# Designing an antibody against the transcriptional repressor DicA

The target is the transcriptional repressor DicA from Caballeronia, in a stretch that may be one domain of the protein.

Target sequence: MPSVQIRVRQWGEAPDTMGAKLRCLRKDAGLTQQQLADKVGLSVKTIQSVELNVYSPCWQNFTKLAKFFSVSLDWLAE

Starting antibody, heavy-chain then light-chain, each numbered sequentially from its first residue: VH: EVQLLESGGGLVQPGGSLRLSCAASGFTLRKSFMAWVRQAPGKGLEWVSLLLVKQGITYYADSVKGRFTISRDNSKNTLFLQMNRLRVEDTAVYFCVRLSTTITAPFILWGRGTLVTVSS VL: DIQMTQSPSTLSASVGDRVTMTCRASQTIDNDLAWYQQKPGKAPKLLIYQASNLHSGIPSRFSGSGSGTEFTLTISSLQPDDVATYYCQQDFDDFTFGLGTKVEIK

The predicted pose of the binder on its target:
Amino acid sequence: MPSVQIRVRQWGEAPDTMGAKLRCLRKDAGLTQQQLADKVGLSVKTIQSVELNVYSPCWQNFTKLAKFFSVSLDWLAE
Amino acid sequence: EVQLLESGGGLVQPGGSLRLSCAASGFTLRKSFMAWVRQAPGKGLEWVSLLLVKQGITYYADSVKGRFTISRDNSKNTLFLQMNRLRVEDTAVYFCVRLSTTITAPFILWGRGTLVTVSS
Amino acid sequence: DIQMTQSPSTLSASVGDRVTMTCRASQTIDNDLAWYQQKPGKAPKLLIYQASNLHSGIPSRFSGSGSGTEFTLTISSLQPDDVATYYCQQDFDDFTFGLGTKVEIK
């Protein structure tokens, strides 16, 4: 996976919320919400809710998402 | 110098309340992941609460949910733990802790601790 | 809740000995394991993170290994300054510590 700085340049506009960052990372990986959910062991409703900033993920889910995309915790939470 | 200094500990009766403070120096609290970890006298360590300071996201151990509230005042660079409905089991030294914010989150900086004693 | 079991509870060894202590998780935690050293009356200090990475400023005689459910902390040559209690801690699902291994000099 390319570094976060390289990915941001490819997106054209830097995402500014956790949900927007997650959506950009997922689309950059070519994954649907269901495919991401399956790969990280979460429900698709959880992915949808986090991407819309409706729901803050529990610590385990937050760290699973950061680890899957190889991004730092501080950037993802920023 | 980078450090954390807790205060506000003391003797309190069961059912009482206490507010702990943790003054941070040498770094900005606002960009940090901060936690409280406690240690009962002669016992091991127990995580209590976590705050992702910038996002305002909080996490709590089951043993303290609904009774403890983690918060901060960014202008004073200070973390707080409001402890309500205290129990004898909450007797411990309470450490303020900063986490690493990379891919893993070890507890990289610890304060000296402040003692809370809950007894009748 | 992920339980962390440390053994032995107490370990006595001579200066210069290689000492090894273990930490077992009740379920896989991948490599999301840290080790801390605590001396009496002091706060814990981070030694190892992510199972095997040495924290900055920690002497190279400390090393960690393992993944999944079984982890070890090794002190290659025990020094008097290493008398302390050692805790493992997982951050895979919330944060849970072991009960500690107390290391003493014979």
């Amino acid at each position: 996976m390319p570094s976060v700085q390289i990915r941001v340049r490819q997106w054209g506009e830097a995402p500014d919320t956790m949900g927007a960052k997650l959506r950009c990372l997922r689309k950059d990986a070519g994954l649907t919400q269901q495919q991401l959910a399956d790969k990280v062991g979460l429900s698709v409703k959880t992915i949808q809710s986090v991407e819309l900033n409706v729901y803050s993920p529990c610590w385990q889910n937050f760290t699973k998402l950061a680890k899957f995309f190889s991004v730092s915790l501080d950037w993802l939470a920023e | 110098e980078v450090q954390l200094l807790e205060s506000g500990g003391g003797l309190v009766q069961p059912g009482g309340s206490l507010r702990l403070s943790c003054a941070a120096s040498g770094f900005t609290l606002r960009k940090s992941f901060m936690a409280w970890v406690r240690q009962a006298p002669g016992k091991g360590l127990e995580w209590v609460s976590l705050l992702l300071v910038k996002q305002g996201i909080t996490y709590y151990a089951d043993s303290v949910k609904g009774r403890f509230t983690i918060s901060r005042d960014n202008s004073k660079n200070t973390l707080f733990l409001q402890m309500n409905r205290l129990r004898v089991e909450d007797t411990a030294v309470y450490f303020c802790v900063r986490l690493s914010t990379t891919i893993t989150a070890p507890f990289i900086l610890w304060g000296r601790g402040t003692l809370v004693t809950v007894s009748s | 809740d992920i339980q962390m079991t440390q053994s032995p509870s107490t370990l006595s060894a001579s200066v210069g000995d290689r000492v090894t202590m273990t930490c077992r998780a009740s379920q896989t935690i991948d490599n999301d394991l840290a080790w801390y050293q605590q001396k009496p009356g002091k706060a814990p200090k981070l030694l190892i993170y992510q199972a095997s990475n040495l924290h900055s400023g920690i002497p190279s005689r400390f090393s960690g290994s393992g993944s999944g459910t079984e982890f070890t902390l090794t002190i290659s040559s025990l020094q008097p300054d290493d008398v302390a209690t050692y805790y493992c801690q997982q951050d895979f699902d919330d944060f849970t510590f072991g009960l500690g291994t107390k290391v003493e000099i014979k």

Every structure and every binding outcome described here is computed; nothing has been measured in a laboratory.

## CDR-H3 and the light-chain CDR3

The first variant carries four mutations: heavy-chain Gln55 to Asn and Thr101 to Tyr, with light-chain Asp94 to Ile and Phe95 to Ile. Together they are expected to hurt badly, so the starting design stays the baseline. There, heavy-chain Gln55 in CDR-H2 hydrogen-bonds through its side chain to the backbone of target Ala77 and Glu78. Thr101 in CDR-H3 pairs backbone to backbone with target Leu73 and Asp74, and light-chain Phe95 rests against target Trp59. In the variant, the model finds no dependable placement for any of them. One plausible factor is size: tyrosine is far bulkier than the threonine it replaces beside Leu73 and Asp74.

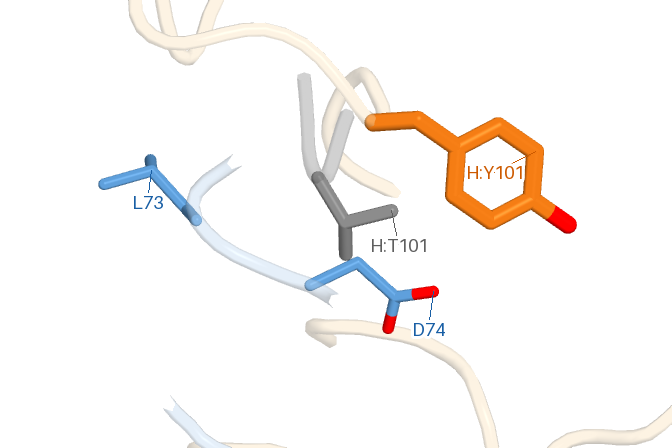
Heavy-chain Thr101 to Tyr beside target Leu73 and Asp74, with the old side chain in gray, the new one in orange and the target's residues in blue. These views use one predicted model apiece and draw its polar contacts as dashes; the description keeps to bonds found in a majority of the models.

Next come heavy-chain Phe33 to Leu and Thr102 to Asp, plus light-chain Asp93 to Leu and Asp94 to Glu. This set, too, is predicted to be strongly damaging, and the baseline is unchanged. Heavy-chain Phe33, in CDR-H1, normally lies against target Trp59, Leu73 and Asp74, while light-chain Asp93 touches target Gln60. The variant's pose is too uncertain to show what replaces those contacts. Leucine is greasy but has no aromatic ring, which may matter next to a tryptophan. Four changes at once leave the blame unassigned.

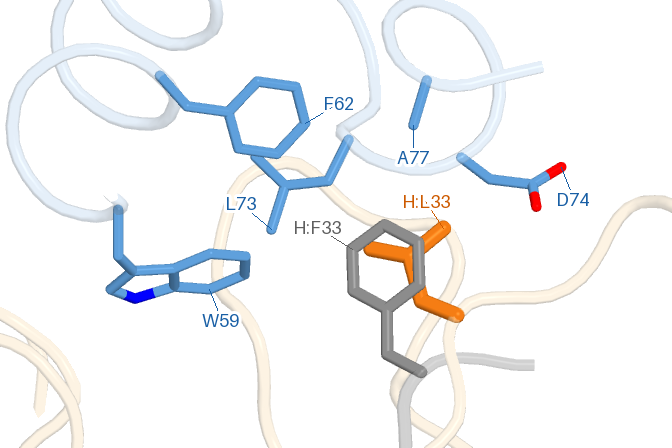
Heavy-chain Phe33 to Leu, drawn with target Trp59, Phe62, Leu73, Asp74 and Ala77.

## Light-chain position 32 and its surroundings

This variant has a single mutation, light-chain Asp32 to Gln in CDR-L1. It is predicted to be advantageous, and it becomes the new baseline. The aspartate forms a salt bridge with target Lys67; the glutamine keeps hold of the same lysine with a hydrogen bond, but without the charge. Elsewhere, heavy-chain Leu52 now reaches target Ala77, and the backbone of light-chain Asp91 hydrogen-bonds to target Trp59. Since a neutral partner for lysine is not an obvious improvement, the predicted gain may come from those added contacts.

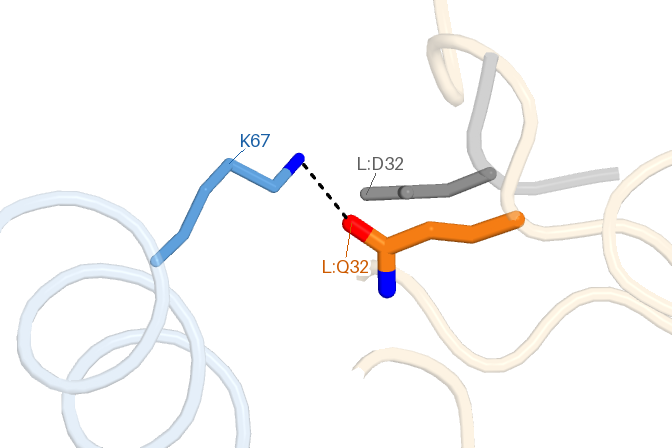
Light-chain Asp32 to Gln, facing target Lys67.

On that baseline, heavy-chain Thr102 becomes Ser, and the light chain takes Gln32 to Asp, Asp91 to Glu and Asp93 to Asn. The modelled interaction gets weaker, so the baseline holds. Ser102 keeps its backbone pairing with target Leu73, Asp32 regains its salt bridge with Lys67, and Asn93 still touches Gln60. The losses lie elsewhere: residue 91 gives up its backbone hydrogen bond to Trp59, light-chain Asp30 loses a salt bridge with Lys67, and heavy-chain Leu52 leaves Ala77. Heavy-chain Lys54 does gain a salt bridge with target Glu78, but this evidently doesn't compensate in the prediction. Glutamate's extra length may be what disturbs position 91, though the set can't prove it.

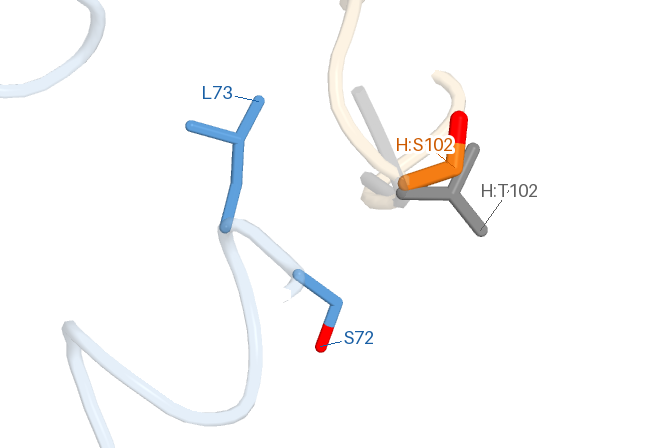
Heavy-chain Thr102 to Ser, next to target Ser72 and Leu73.

The next set is heavy-chain Leu50 to Met and Thr102 to Asp, with light-chain Phe92 to Tyr and Phe95 to Met. It is expected to hurt, and the baseline carries on. Curiously, the mutated positions mostly keep their contacts: Met50 and Met95 both still lie on target Trp59, and Asp102 retains the backbone pairing with Leu73. The change shows up around them. Heavy-chain Phe33 loses target Phe62 and Ala77, and Leu52 loses Ala77, while Lys54 gains a salt bridge with Glu78 and Ile103 settles on Lys67. A looser fit around the greasy Phe62 and Ala77 patch is a reasonable suspect.

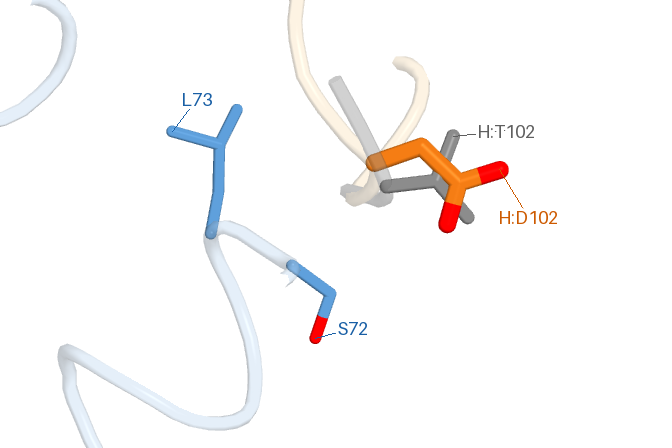
Heavy-chain Thr102 to Asp, next to target Ser72 and Leu73.

## The Phe33 pocket and the charged rim

Here all four mutations are in the heavy chain: Phe33 to Asp, Leu50 to Ile, Ile57 to Leu and Thr102 to His. They are predicted to be severely damaging together, and the baseline stays. In it, Phe33 sits among target Trp59, Phe62, Leu73, Asp74 and Ala77, Leu50 covers Trp59, and Ile57 lies on Ser56. None of this can be traced reliably in the variant. The likeliest problem is charge: Asp33 would put a negative group among greasy side chains and close to the target's own Asp74.

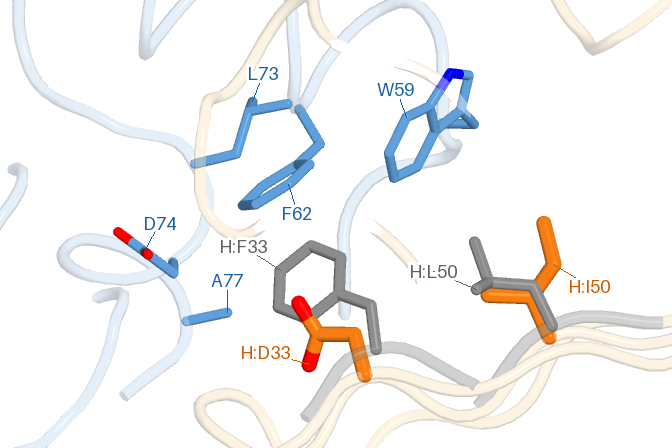
Heavy-chain Phe33 to Asp and Leu50 to Ile, the variant laid onto the earlier design's pose, with target Trp59, Phe62, Leu73, Asp74 and Ala77.

The following variant combines heavy-chain Lys31 to Leu and Ile57 to Ala with light-chain Asp30 to Tyr and Phe92 to Met. A large loss is predicted, and the baseline is kept. Two salt bridges are at stake at the edges of the interface: heavy-chain Lys31 with target Glu78, and light-chain Asp30 with target Lys67. Leucine and tyrosine carry no charge, so neither bridge can form, which may be part of the cost. With no trustworthy pose, the share owed to positions 57 and 92 is unknown.

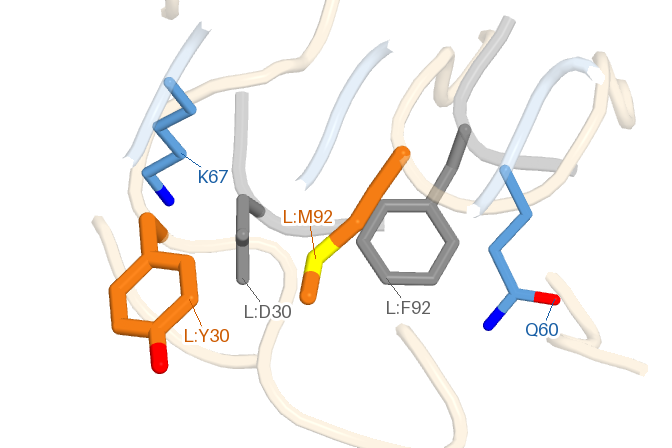
Light-chain Phe92 to Met and Asp30 to Tyr, with target Gln60 and Lys67.

Now a lone mutation: light-chain Asp91 to Leu, in CDR-L3. It is expected to hurt badly, and because nothing else changes, the predicted loss belongs to this residue. The baseline remains. Asp91 touches target Trp59 through a backbone hydrogen bond, which leucine could in principle also make. The contacts therefore don't explain so large a drop, and the variant's uncertain pose offers no further clue.

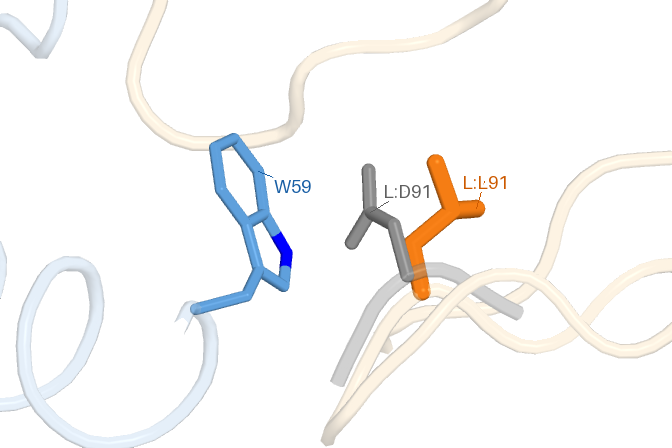
Light-chain Asp91 to Leu, beside target Trp59.

## CDR-H2 and the surfaces around it

This variant brings heavy-chain Ser32 to Ala, Ile57 to His and Thr104 to Gly, along with light-chain Asp93 to Phe. The combination is predicted to be advantageous and becomes the new baseline. His57 trades target Ser56 for Met18, and light-chain Phe93 still covers Gln60, now with a broad aromatic ring. Positions 32 and 104 have no steady contact. Around them, heavy-chain Val53 gains Ala77 and Glu78 and Thr101 lies on Leu73, although Gln55 loses its hold on Ala77 and Thr101 its backbone bond to Leu73. The larger surface of Phe93 may contribute, but no single mutation can claim the gain.

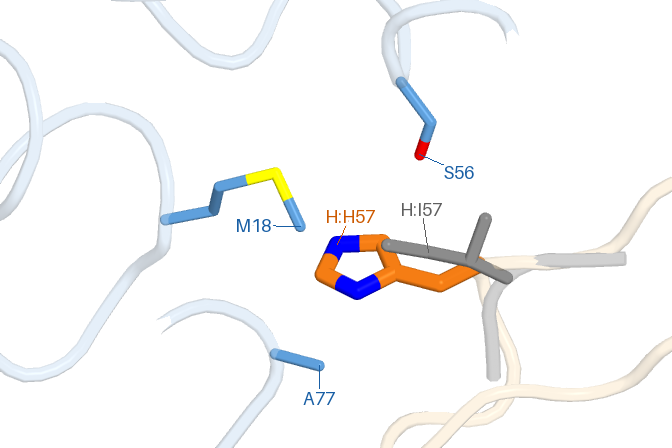
Heavy-chain Ile57 to His, with target Met18, Ser56 and Ala77.

Against this baseline, heavy-chain Phe33 changes to Leu and Val53 to Leu, while light-chain Gln32 changes to Asp and Phe95 to Val. The set is predicted to be highly damaging, and the baseline stands. Phe33 and light-chain Phe95 both rest on target Trp59, and Val53 sits against Ala77 and Glu78. Both phenylalanines lose their rings here, which may strip away favorable contact with the tryptophan. The model can't place the new side chains with any certainty.

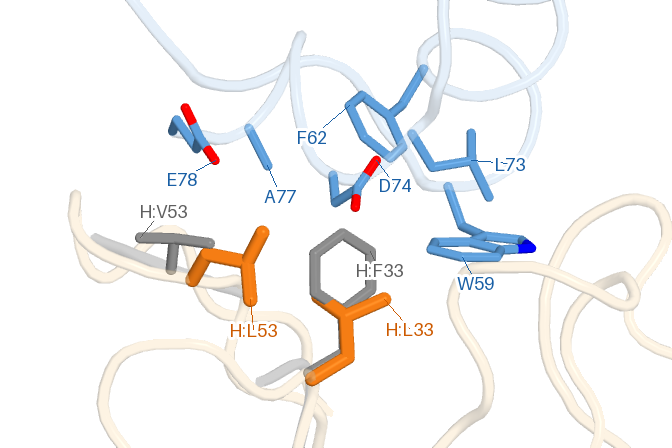
Heavy-chain Phe33 to Leu and Val53 to Leu, the variant laid onto the earlier design's pose, with target Trp59, Phe62, Leu73, Asp74, Ala77 and Glu78.

Next are heavy-chain Phe33 to Trp and Ala105 to Leu, with light-chain Phe92 to Met and Asp94 to Thr. Again the modelled interaction gets much weaker, and the baseline is retained. Phe33 and Ala105 both lie against target Trp59, one large and one small. Each is replaced by something bigger, so crowding is a fair guess, although the pose is too unsettled to confirm it. Light-chain residues 92 and 94 make only glancing contact to begin with.

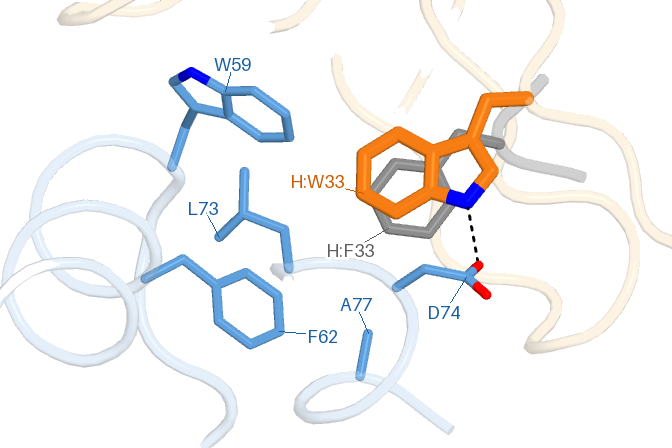
Heavy-chain Phe33 to Trp, with target Trp59, Phe62, Leu73, Asp74 and Ala77.

CDR-H2 then takes four mutations at once, all heavy-chain: Leu50 to Tyr, Leu52 to His, Lys54 to Leu and Tyr59 to Leu. They are expected to hurt badly as a group, leaving the baseline in place. There, Leu50 covers target Trp59, Leu52 covers Phe62 and Ala77, and the side chains of Lys54 and Tyr59 hydrogen-bond to the backbone of Asp16 and Pro57. Leucine can make neither of those side-chain hydrogen bonds, a probable part of the loss. No clear new arrangement emerges.

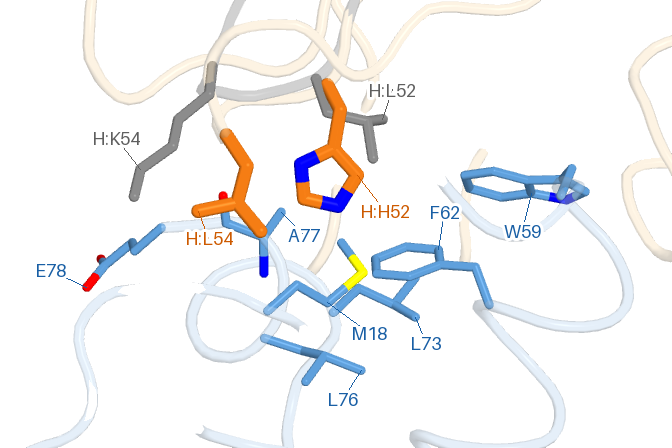
Heavy-chain Lys54 to Leu and Leu52 to His, the variant laid onto the earlier design's pose, with target Met18, Trp59, Phe62, Leu73, Leu76, Ala77 and Glu78.

## Around target Trp59

Here heavy-chain Ala105 becomes Asn, and the light chain takes Asp91 to Tyr, Phe93 to Leu and Phe95 to Trp. A large loss is predicted, and the baseline is unchanged, even though this pose can be read. Trp95 still lies on target Trp59, and Leu93 picks up a backbone hydrogen bond to it while shifting from Gln60 to Lys64. But Tyr91 has no steady contact, Asn105 only grazes Trp59, and heavy-chain Phe33 loses Phe62 and Ala77. New contacts from Lys54 and Gln55 don't offset this in the prediction. Asparagine's polarity may suit the face of a tryptophan poorly.

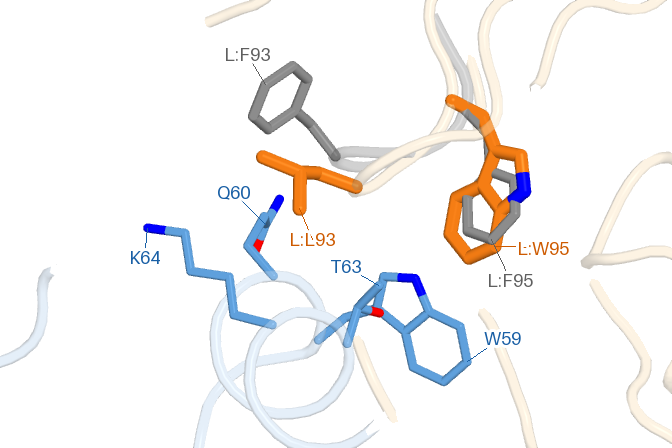
Light-chain Phe93 to Leu and Phe95 to Trp, the old binder laid onto the new pose, with target Trp59, Gln60, Thr63 and Lys64.

Another set follows: heavy-chain Phe33 to His, Val53 to Thr and Tyr59 to Met, with light-chain Phe95 to Trp. It is predicted to be very damaging, and the baseline stays where it is. Histidine keeps a ring at position 33, but a smaller and more polar one, perhaps a poor match for Trp59, Phe62 and Leu73. Methionine also can't repeat Tyr59's side-chain hydrogen bond to the backbone of Pro57. The pose is unreliable, so these remain guesses.

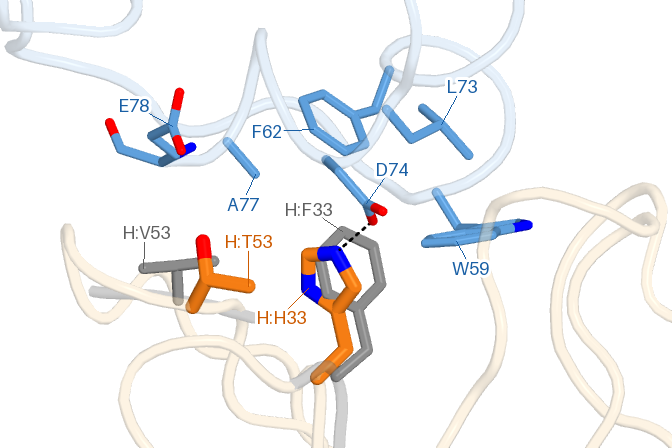
Heavy-chain Phe33 to His and Val53 to Thr, with target Trp59, Phe62, Leu73, Asp74, Ala77 and Glu78.

This variant has heavy-chain Leu29 to Phe and Tyr59 to Asp, with light-chain Gln32 to Asp and Asp91 to Val. It is predicted to be strongly advantageous and becomes the new baseline. Asp59 stays on target Cys58, and its side chain hydrogen-bonds to the backbone of Trp59. Light-chain Asp32 restores the salt bridge with Lys67, and Val91 keeps the backbone hydrogen bond to Trp59. Heavy-chain Leu52 gains Trp59 and Lys54 the backbone of Glu78, while Phe33 gives up Asp74. Residue 29 has no steady contact. Asp59's ability to hydrogen-bond, which leucine and methionine lack, may help, but the credit is shared.

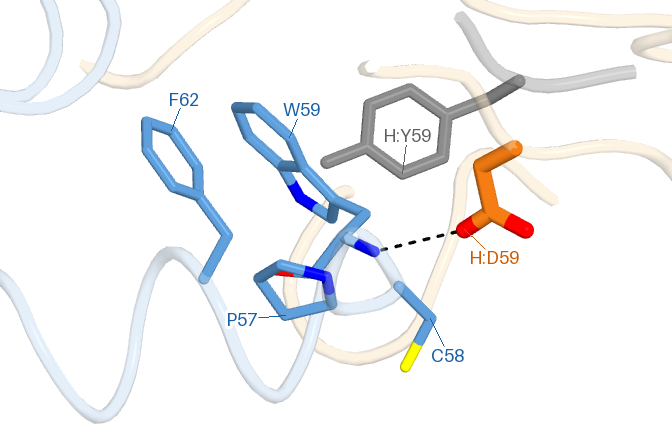
Heavy-chain Tyr59 to Asp, with target Pro57, Cys58, Trp59 and Phe62.

## The overall best design

The variant just described is the overall best, predicted to be far better than the starting antibody.

Its sequence: VH: EVQLLESGGGLVQPGGSLRLSCAASGFTFRKAFMAWVRQAPGKGLEWVSLLLVKQGHTDYADSVKGRFTISRDNSKNTLFLQMNRLRVEDTAVYFCVRLSTTIGAPFILWGRGTLVTVSS VL: DIQMTQSPSTLSASVGDRVTMTCRASQTIDNDLAWYQQKPGKAPKLLIYQASNLHSGIPSRFSGSGSGTEFTLTISSLQPDDVATYYCQQVFFDFTFGLGTKVEIK

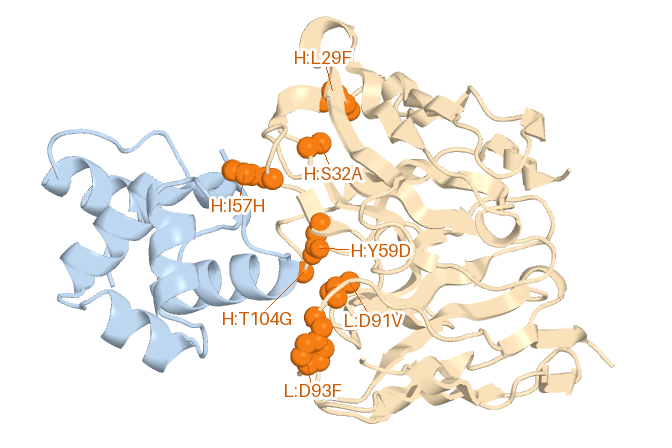
The whole final complex, with the target in pale blue, the binder in pale orange, and the side chains that differ from the start as orange spheres.

## What this target wants from a binder

The predictions favor a greasy center built on target Trp59, Phe62, Leu73 and Ala77. Heavy-chain position 33 is best left as phenylalanine: leucine, aspartate, tryptophan and histidine all appear only in losing sets, though never alone. Leucines at heavy-chain 50 and 52, a small alanine at 105 and phenylalanine at light-chain 95 complete that surface, with the same caveat.

Around it, polar partners matter. Heavy-chain Lys54 suits the acidic end near Glu78, and position 59 seems to want a side chain that can hydrogen-bond to the target's backbone. Light-chain position 32 should engage Lys67. Glutamine beats aspartate there when tested alone, yet aspartate belongs to the best design, so the choice depends on its surroundings.

Light-chain position 91 is sensitive: leucine alone is predicted to be very damaging, while valine is accepted within the best set. Phenylalanine at light-chain 93 and histidine at heavy-chain 57 come with predicted gains, but only in company. What the predictions advise against is a charge in the Phe33 pocket, extra bulk at heavy-chain 105, and the loss of polar groups at the rim.